# Swaps at a nanobody interface with a DUF19 domain protein

A single tryptophan lies among the acidic, polar and hydrophobic side chains of a largely helical site on the DUF19 domain-containing protein of *Panagrolaimus* sp. JU765. The binder is a nanobody, numbered sequentially rather than by an antibody scheme. All structures and outcomes here are computed, and real binding may differ.

Target: MDKYTNYLFAQGPKAMAQICTWINKKNTCEMPFSADCHNVDSYMKIFNTQDFVEADNFFTTEAINVWECGPGYDMTMDNFYCKLTIHNQHDDELKSCETQVLDNFNHDFNCKYANQYVSCVTNVYQKYCGIAAAKFGCNWAEVAMKVDVPQCNNTLPVC

Starting nanobody: QVKLEESGGGSVQAGGSLRLSCAASGHTLRNVAMGWFRQVPGKEREGVARITVSSGSTWYADSVRDRFTISQDNAKNTVYLQMNSLKLEDTAIYYCTLTLRLAYSRGVEKTVWGQGTQVTVSS

Predicted starting complex, target first:
Amino acid sequence: MDKYTNYLFAQGPKAMAQICTWINKKNTCEMPFSADCHNVDSYMKIFNTQDFVEADNFFTTEAINVWECGPGYDMTMDNFYCKLTIHNQHDDELKSCETQVLDNFNHDFNCKYANQYVSCVTNVYQKYCGIAAAKFGCNWAEVAMKVDVPQCNNTLPVC
Amino acid sequence: QVKLEESGGGSVQAGGSLRLSCAASGHTLRNVAMGWFRQVPGKEREGVARITVSSGSTWYADSVRDRFTISQDNAKNTVYLQMNSLKLEDTAIYYCTLTLRLAYSRGVEKTVWGQGTQVTVSS
Repeated sequence: MDKYTNYLFAQGPKAMAQICTWINKKNTCEMPFSADCHNVDSYMKIFNTQDFVEADNFFTTEAINVWECGPGYDMTMDNFYCKLTIHNQHDDELKSCETQVLDNFNHDFNCKYANQYVSCVTNVYQKYCGIAAAKFGCNWAEVAMKVDVPQCNNTLPVC
Repeated sequence: QVKLEESGGGSVQAGGSLRLSCAASGHTLRNVAMGWFRQVPGKEREGVARITVSSGSTWYADSVRDRFTISQDNAKNTVYLQMNSLKLEDTAIYYCTLTLRLAYSRGVEKTVWGQGTQVTVSS
């Protein structure tokens, strides 16, 4: 588990609020660079790490971070501990959702696989944390699919 | 199924240049990584260069930094490896790779490998 995820697990919801301040600052810094903008050097400084691969991977997931710190912030905070519990105790079920959709997309393209992924994640959240968490899981998985397969946006379920 | 078609290998004298191409078909994910590994017989495969297609972000092994350049043509789903100032040590089978993963990966990836193309550098 990377340093970012470990930080969230160790520090709780207040850490998320701090990270979201940093994430949202990057959005205002897309013009000329500043030293404290959202970049690999800032990641390594904030999380006290020398791991360039981990830092680079953090920014490949940027769209989900932006959603969690913007439109999805209230849902993310309301379901913070549910997400933590699933990641600590049921991560294998979420990895299974990921494996299934990657295997399917590796074989052929069909937007139904994106819908199956959203349902898979929704069911994991509902199973362990109930209906309010299911809505969070659904929206989170849809953000991921909108990034990965934007051609499927019109067929994704309404959460 | 995702497929990779490699081209551009061959023989060249030390100090020369080659350009490898890798065309991908069948992939559907916006945020994939493409790149090259190489293998000298009897040794493990090593990463050479990588590009994250959505961002254009690149990575290079130290042994090829400043001599090799990876680039992409997204209209053709193709990546290129420009190999300049080739050395005897660059002789290897070069494998194109495409790595499928989600934008928020839990460490689950699927890597598709090309069949490999021989690069031979002679004195």

Each mutant is compared with the parent sequence, meaning the best design so far.

## S105A+R106F

In CDR3, S105 hydrogen-bonds to target E98, while R106 bonds to target H87 and pairs with D91. The substitution is predicted to be neutral for affinity, and the parent stays. These side-chain bonds disappear, but F106 still lies against H87, L94 and K95, suggesting that packing can suffice here.

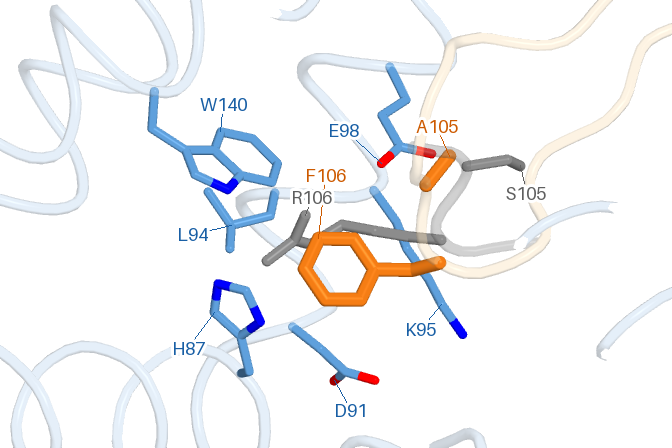
R106F and S105A near target H87, D91 and E98, with old side chains gray, new ones orange and target residues blue. In every panel, a dashed line is a polar contact in that particular model; the discussion ignores those that don't recur across predictions.

## L29P+L100I+L102R

Binder L29 (CDR1) touches target F105 and L100 touches N106, while binder L102 fills a pocket including target V101, Y117 and M145. This mutant is probably a weaker binder than the parent. The pose changes, P29 and I100 lack steady contacts, and R102 pairs with D91 and E98. A charge may suit that largely hydrophobic pocket poorly.

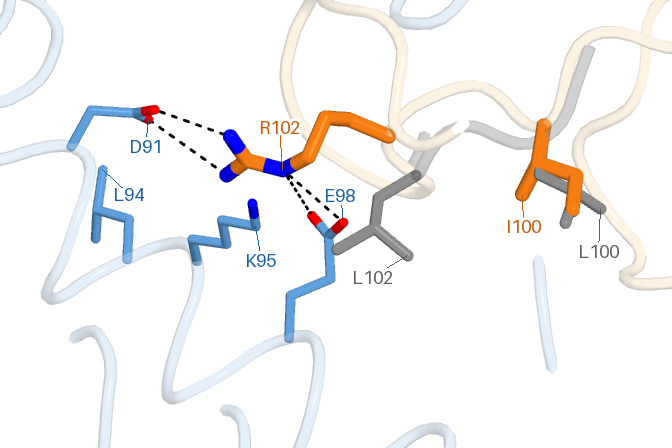
L102R and L100I near target D91 and E98, with the old binder laid onto the new pose.

## R30S+R106T

R30 in CDR1 rests on target D148 and P150, and R106 reaches H87 and D91. No change in affinity is predicted, so the parent remains. S30 and T106 retain backbone bonds to D148 and E98 respectively, which may matter more than either arginine's charge.

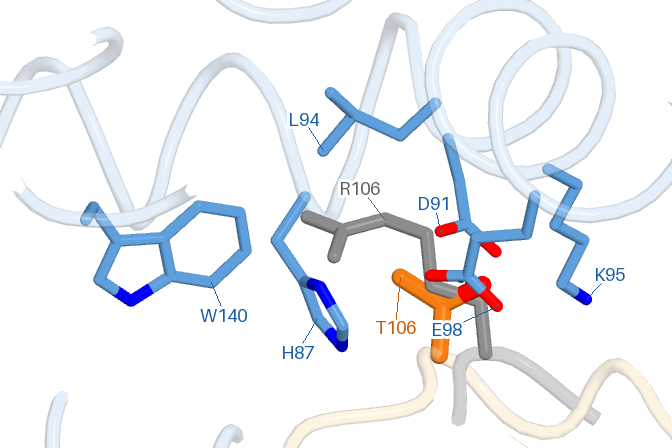
R106T near target H87, D91 and E98.

## R30K+L102T+R106Y

These swaps replace the same two arginines and the pocket-filling leucine. Per the model, they probably impair recognition of the target. K30 preserves its contacts, but T102 loses V101, Y117 and M145, and Y106 gives up the E98 backbone bond, touching D2 and H87. Either loss could be responsible.

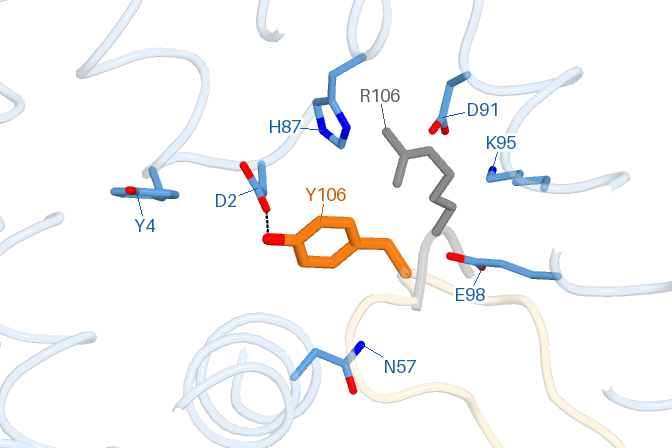
R106Y near target D2, H87 and E98.

## L102V+Y104K

Alongside binder L102 in its pocket, Y104 lies against target T61, I64 and W140. The binder is predicted to end up binding better, and this mutant becomes the parent. V102 retains target E98, L102 and Y117. K104 keeps the tyrosine's neighbours while adding a hydrogen bond to N65 and a salt bridge to E68, possibly offsetting the smaller valine's lost contacts.

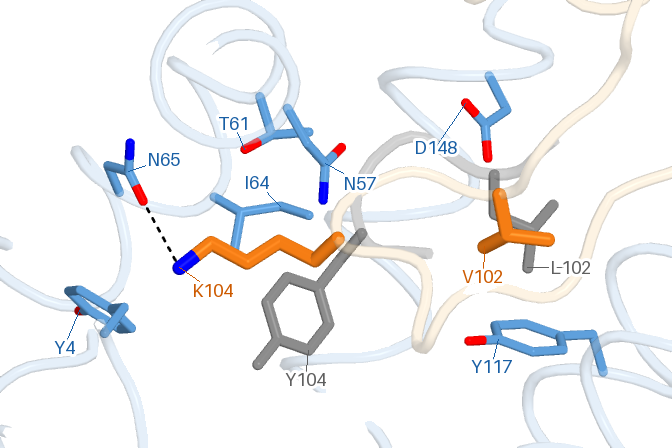
Y104K and L102V near target I64, N65 and Y117.

## A33F+K104W

A33 in CDR1 has no steady contact, whereas K104 combines packing with bonds to target N65 and E68. The substitution enhances predicted affinity and is carried forward. F33 reaches V53, and W104 spreads across Y4, F58, T61, I64 and W140. Added hydrophobic burial plausibly outweighs the lysine's lost bonds.

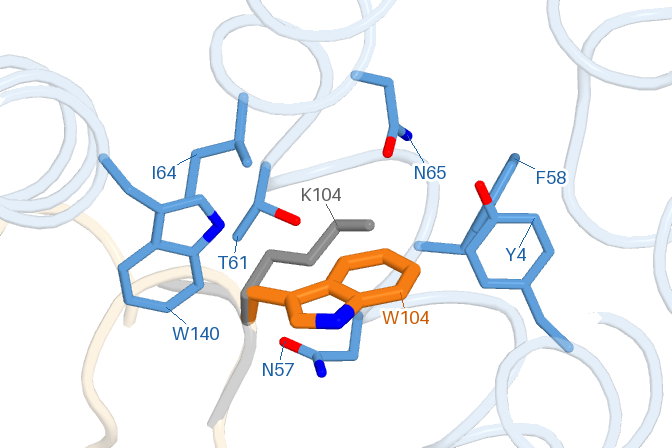
K104W near target Y4, F58 and W140.

## G26Y+T28K

Neither CDR1 residue steadily touches the target in this parent. Carrying both swaps, the binder is probably no stronger or weaker, and the parent stands. Y26 and K28 both meet target F109, but binder H27 leaves it, so contacts may simply be traded.

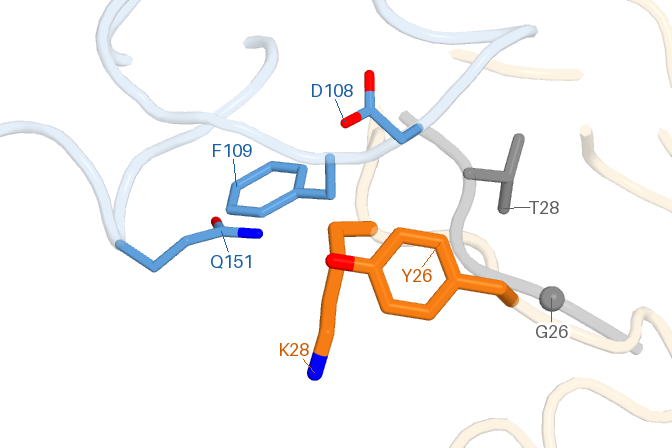
T28K and G26Y near target F109 and Q151.

## V102A+S105G

V102 rests on target E98 and L102, while S105 only grazes N57 and E98. The predicted outcome is a large loss of affinity. A102 keeps only E98, W104 shifts away from Y4, and R106 loses its backbone bond. An underfilled pocket and a more flexible glycine could both unsettle CDR3.

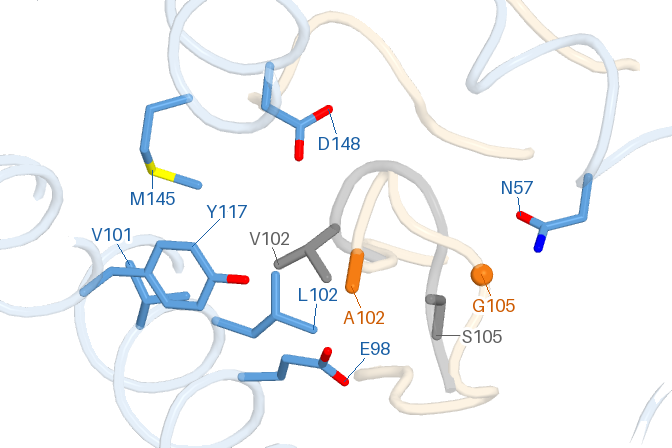
V102A and S105G near target E98, L102 and Y117.

## R101P+V102L

R101 forms a salt bridge with target D56 and a hydrogen bond with T60, next to V102 in the pocket. Per the model, these swaps severely impair recognition, and no reliable pose emerges. The starting design accommodates leucine, so suspicion falls on proline, which removes a charge and constrains the backbone.

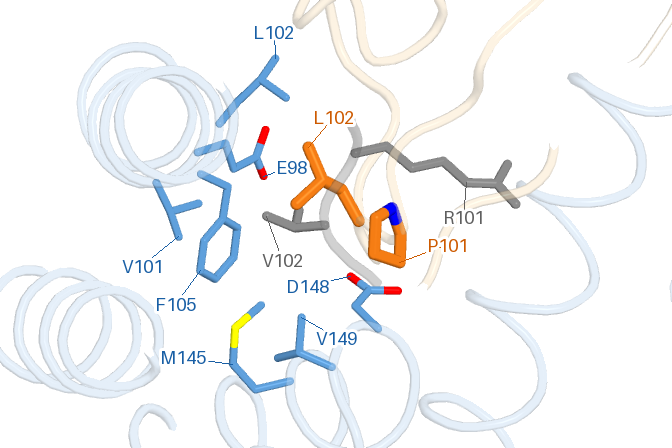
V102L and R101P near target E98, V101 and M145.

## V102W+A103I

Beside V102, A103 nestles against target T61, A144 and V147, its backbone bonded to D148. This mutant is predicted to bind far worse. Again the model cannot place the binder confidently, so crowding by two larger side chains is only a plausible explanation.

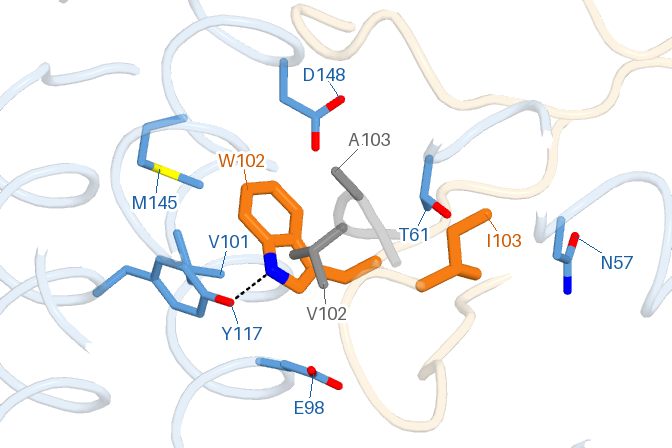
V102W and A103I near target T61, Y117 and M145.

## V102L+A103S+W104F

These three CDR3 residues span the site from target L102 through V147 to Y4 and W140. The substitution reduces predicted affinity. Leucine regains V101, Y117 and M145, but S103 exchanges packing for another bond to D148, and F104 misses Y4 and F58. Lost hydrophobic contact at 103 and 104 may outweigh the gains.

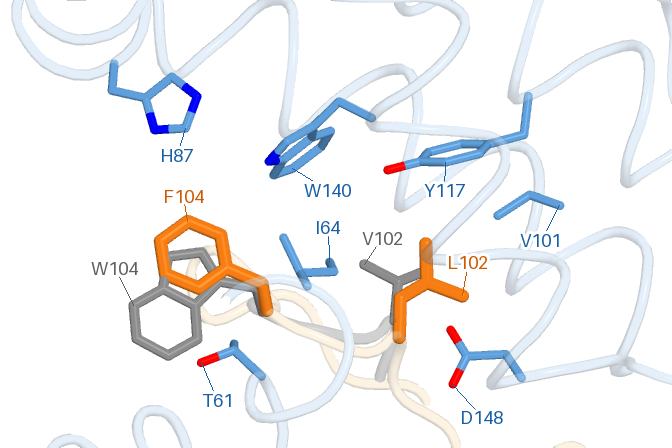
W104F and V102L near target I64, Y117 and W140.

## L29M+N31R+K110L

L29 touches target F105, N31 bonds to T60, and K110 in CDR3 pairs with D103 while resting on target L102 and N106. Carrying these swaps, the binder is probably stronger, and it becomes the parent. M29 extends to target L102, D148 and V149. R31 adds a bond to N57 and a salt bridge to D148, and L110 preserves packing without a charge. The broader CDR1 contact is a likely contributor, though no swap is isolated.

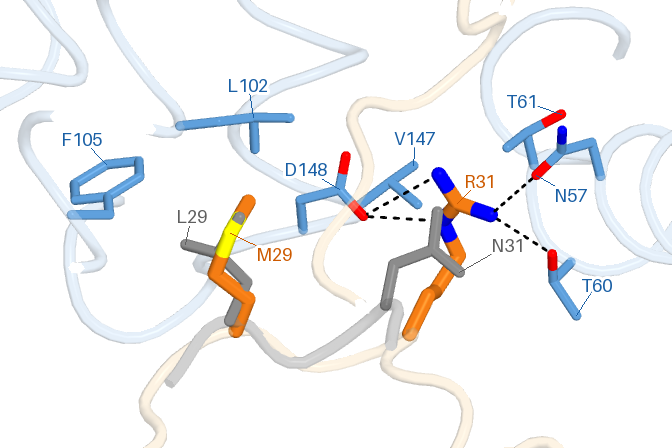
N31R and L29M near target N57, F105 and D148.

## S105W+E109A

Both CDR3 residues only brush the target, S105 near N57 and E98, and E109 near V53 and L102. A large loss of affinity is predicted. W105 reaches Y4, but binder F33 loses F52 and V53. The bulky ring may displace the binder, or E109 may support the loop's shape.

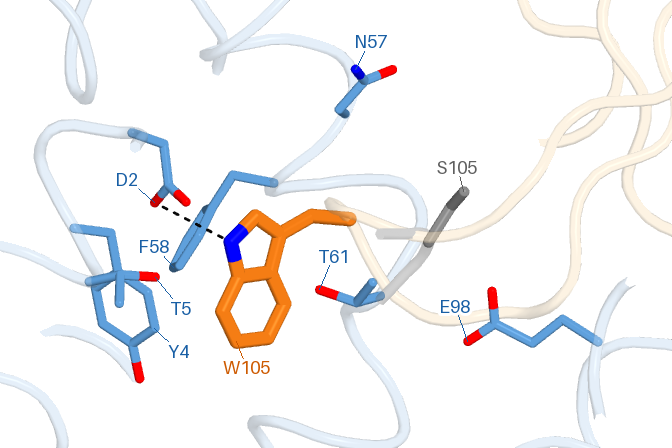
S105W near target Y4, N57 and E98.

## V102L+W104Y

V102 touches target E98, L102 and Y117, and W104 touches Y4, I64 and W140. Per the model, restoring both starting residues probably impairs recognition. Leucine again makes more contacts, and Y104 bonds to the T61 and I64 backbone, but Y4 is lost and CDR1 sheds several contacts. Valine with tryptophan may seat the whole binder better.

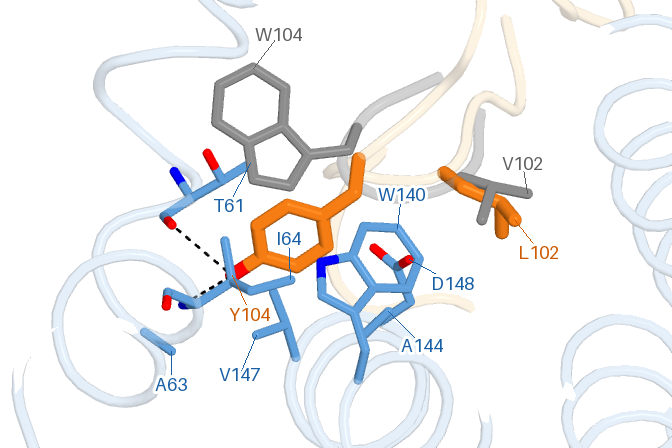
W104Y and V102L near target T61, I64 and W140.

## T28Q+T52K

T28 now contacts target F109 and Q151, while T52 in CDR2 hydrogen-bonds to D56. The binder is expected to end up binding far worse. Q28 preserves its contacts, but K52 scarcely reaches D56 despite the complementary charge, and R31 loses bonds to N57 and T60. Lysine is probably too long here.

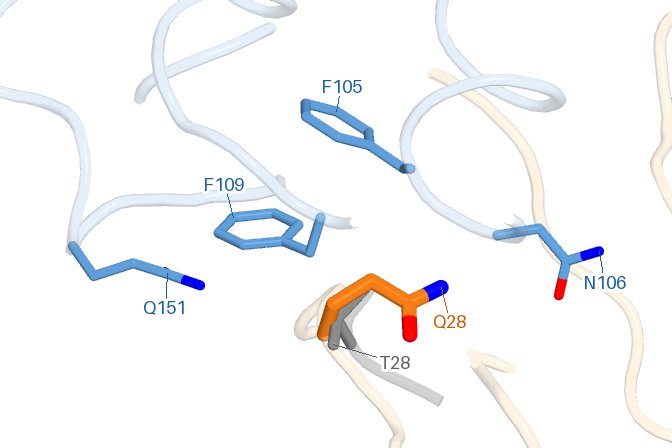
T28Q near target F109 and Q151.

## R101T+L110S

R101 bonds to target D56 and N57, and L110 covers target L102, D103 and N106. The substitution sharply reduces predicted affinity. T101 loses both bonds, while S110 bonds to N106 but covers less surface. As with proline, losing the D56 salt bridge is a likely cause.

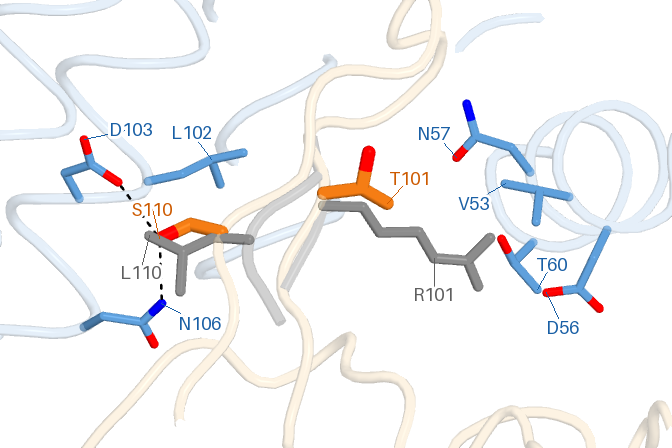
L110S and R101T near target D56, N57 and N106.

## The resulting design

The best design carries L29M+N31R+A33F+L102V+Y104W+K110L. Its modelled interface is confident, and it is predicted to bind far better than the start.

Final sequence: QVKLEESGGGSVQAGGSLRLSCAASGHTMRRVFMGWFRQVPGKEREGVARITVSSGSTWYADSVRDRFTISQDNAKNTVYLQMNSLKLEDTAIYYCTLTLRVAWSRGVELTVWGQGTQVTVSS

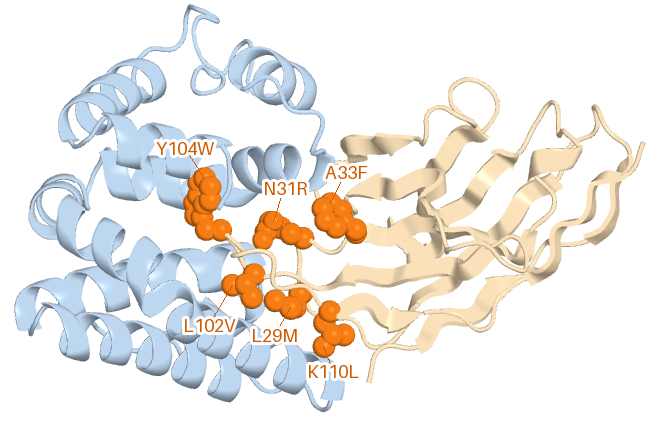
The final complex, with the target pale blue, the binder pale orange and side chains differing from the start as orange spheres.

## What the target wants

The predictions favor an interface carried by CDR3 and CDR1, although paired and triple swaps leave individual contributions uncertain. In CDR3, they favor valine at 102 against target L102 and Y117, alanine at 103 against A144 and V147, tryptophan at 104 against W140 and Y4, and leucine at 110. In CDR1, M29 and F33 cover hydrophobic patches around target F105 and V53. Binder R31 and R101 complement target D148 and D56, with the short T52 also bonding to D56.

Positions 26, 28, 30 and 106 appear more tolerant. The predictions argue against charged, polar, tiny or very bulky residues at 102, enlarging 103, glycine or tryptophan at 105, lysine at 52, and removing R101.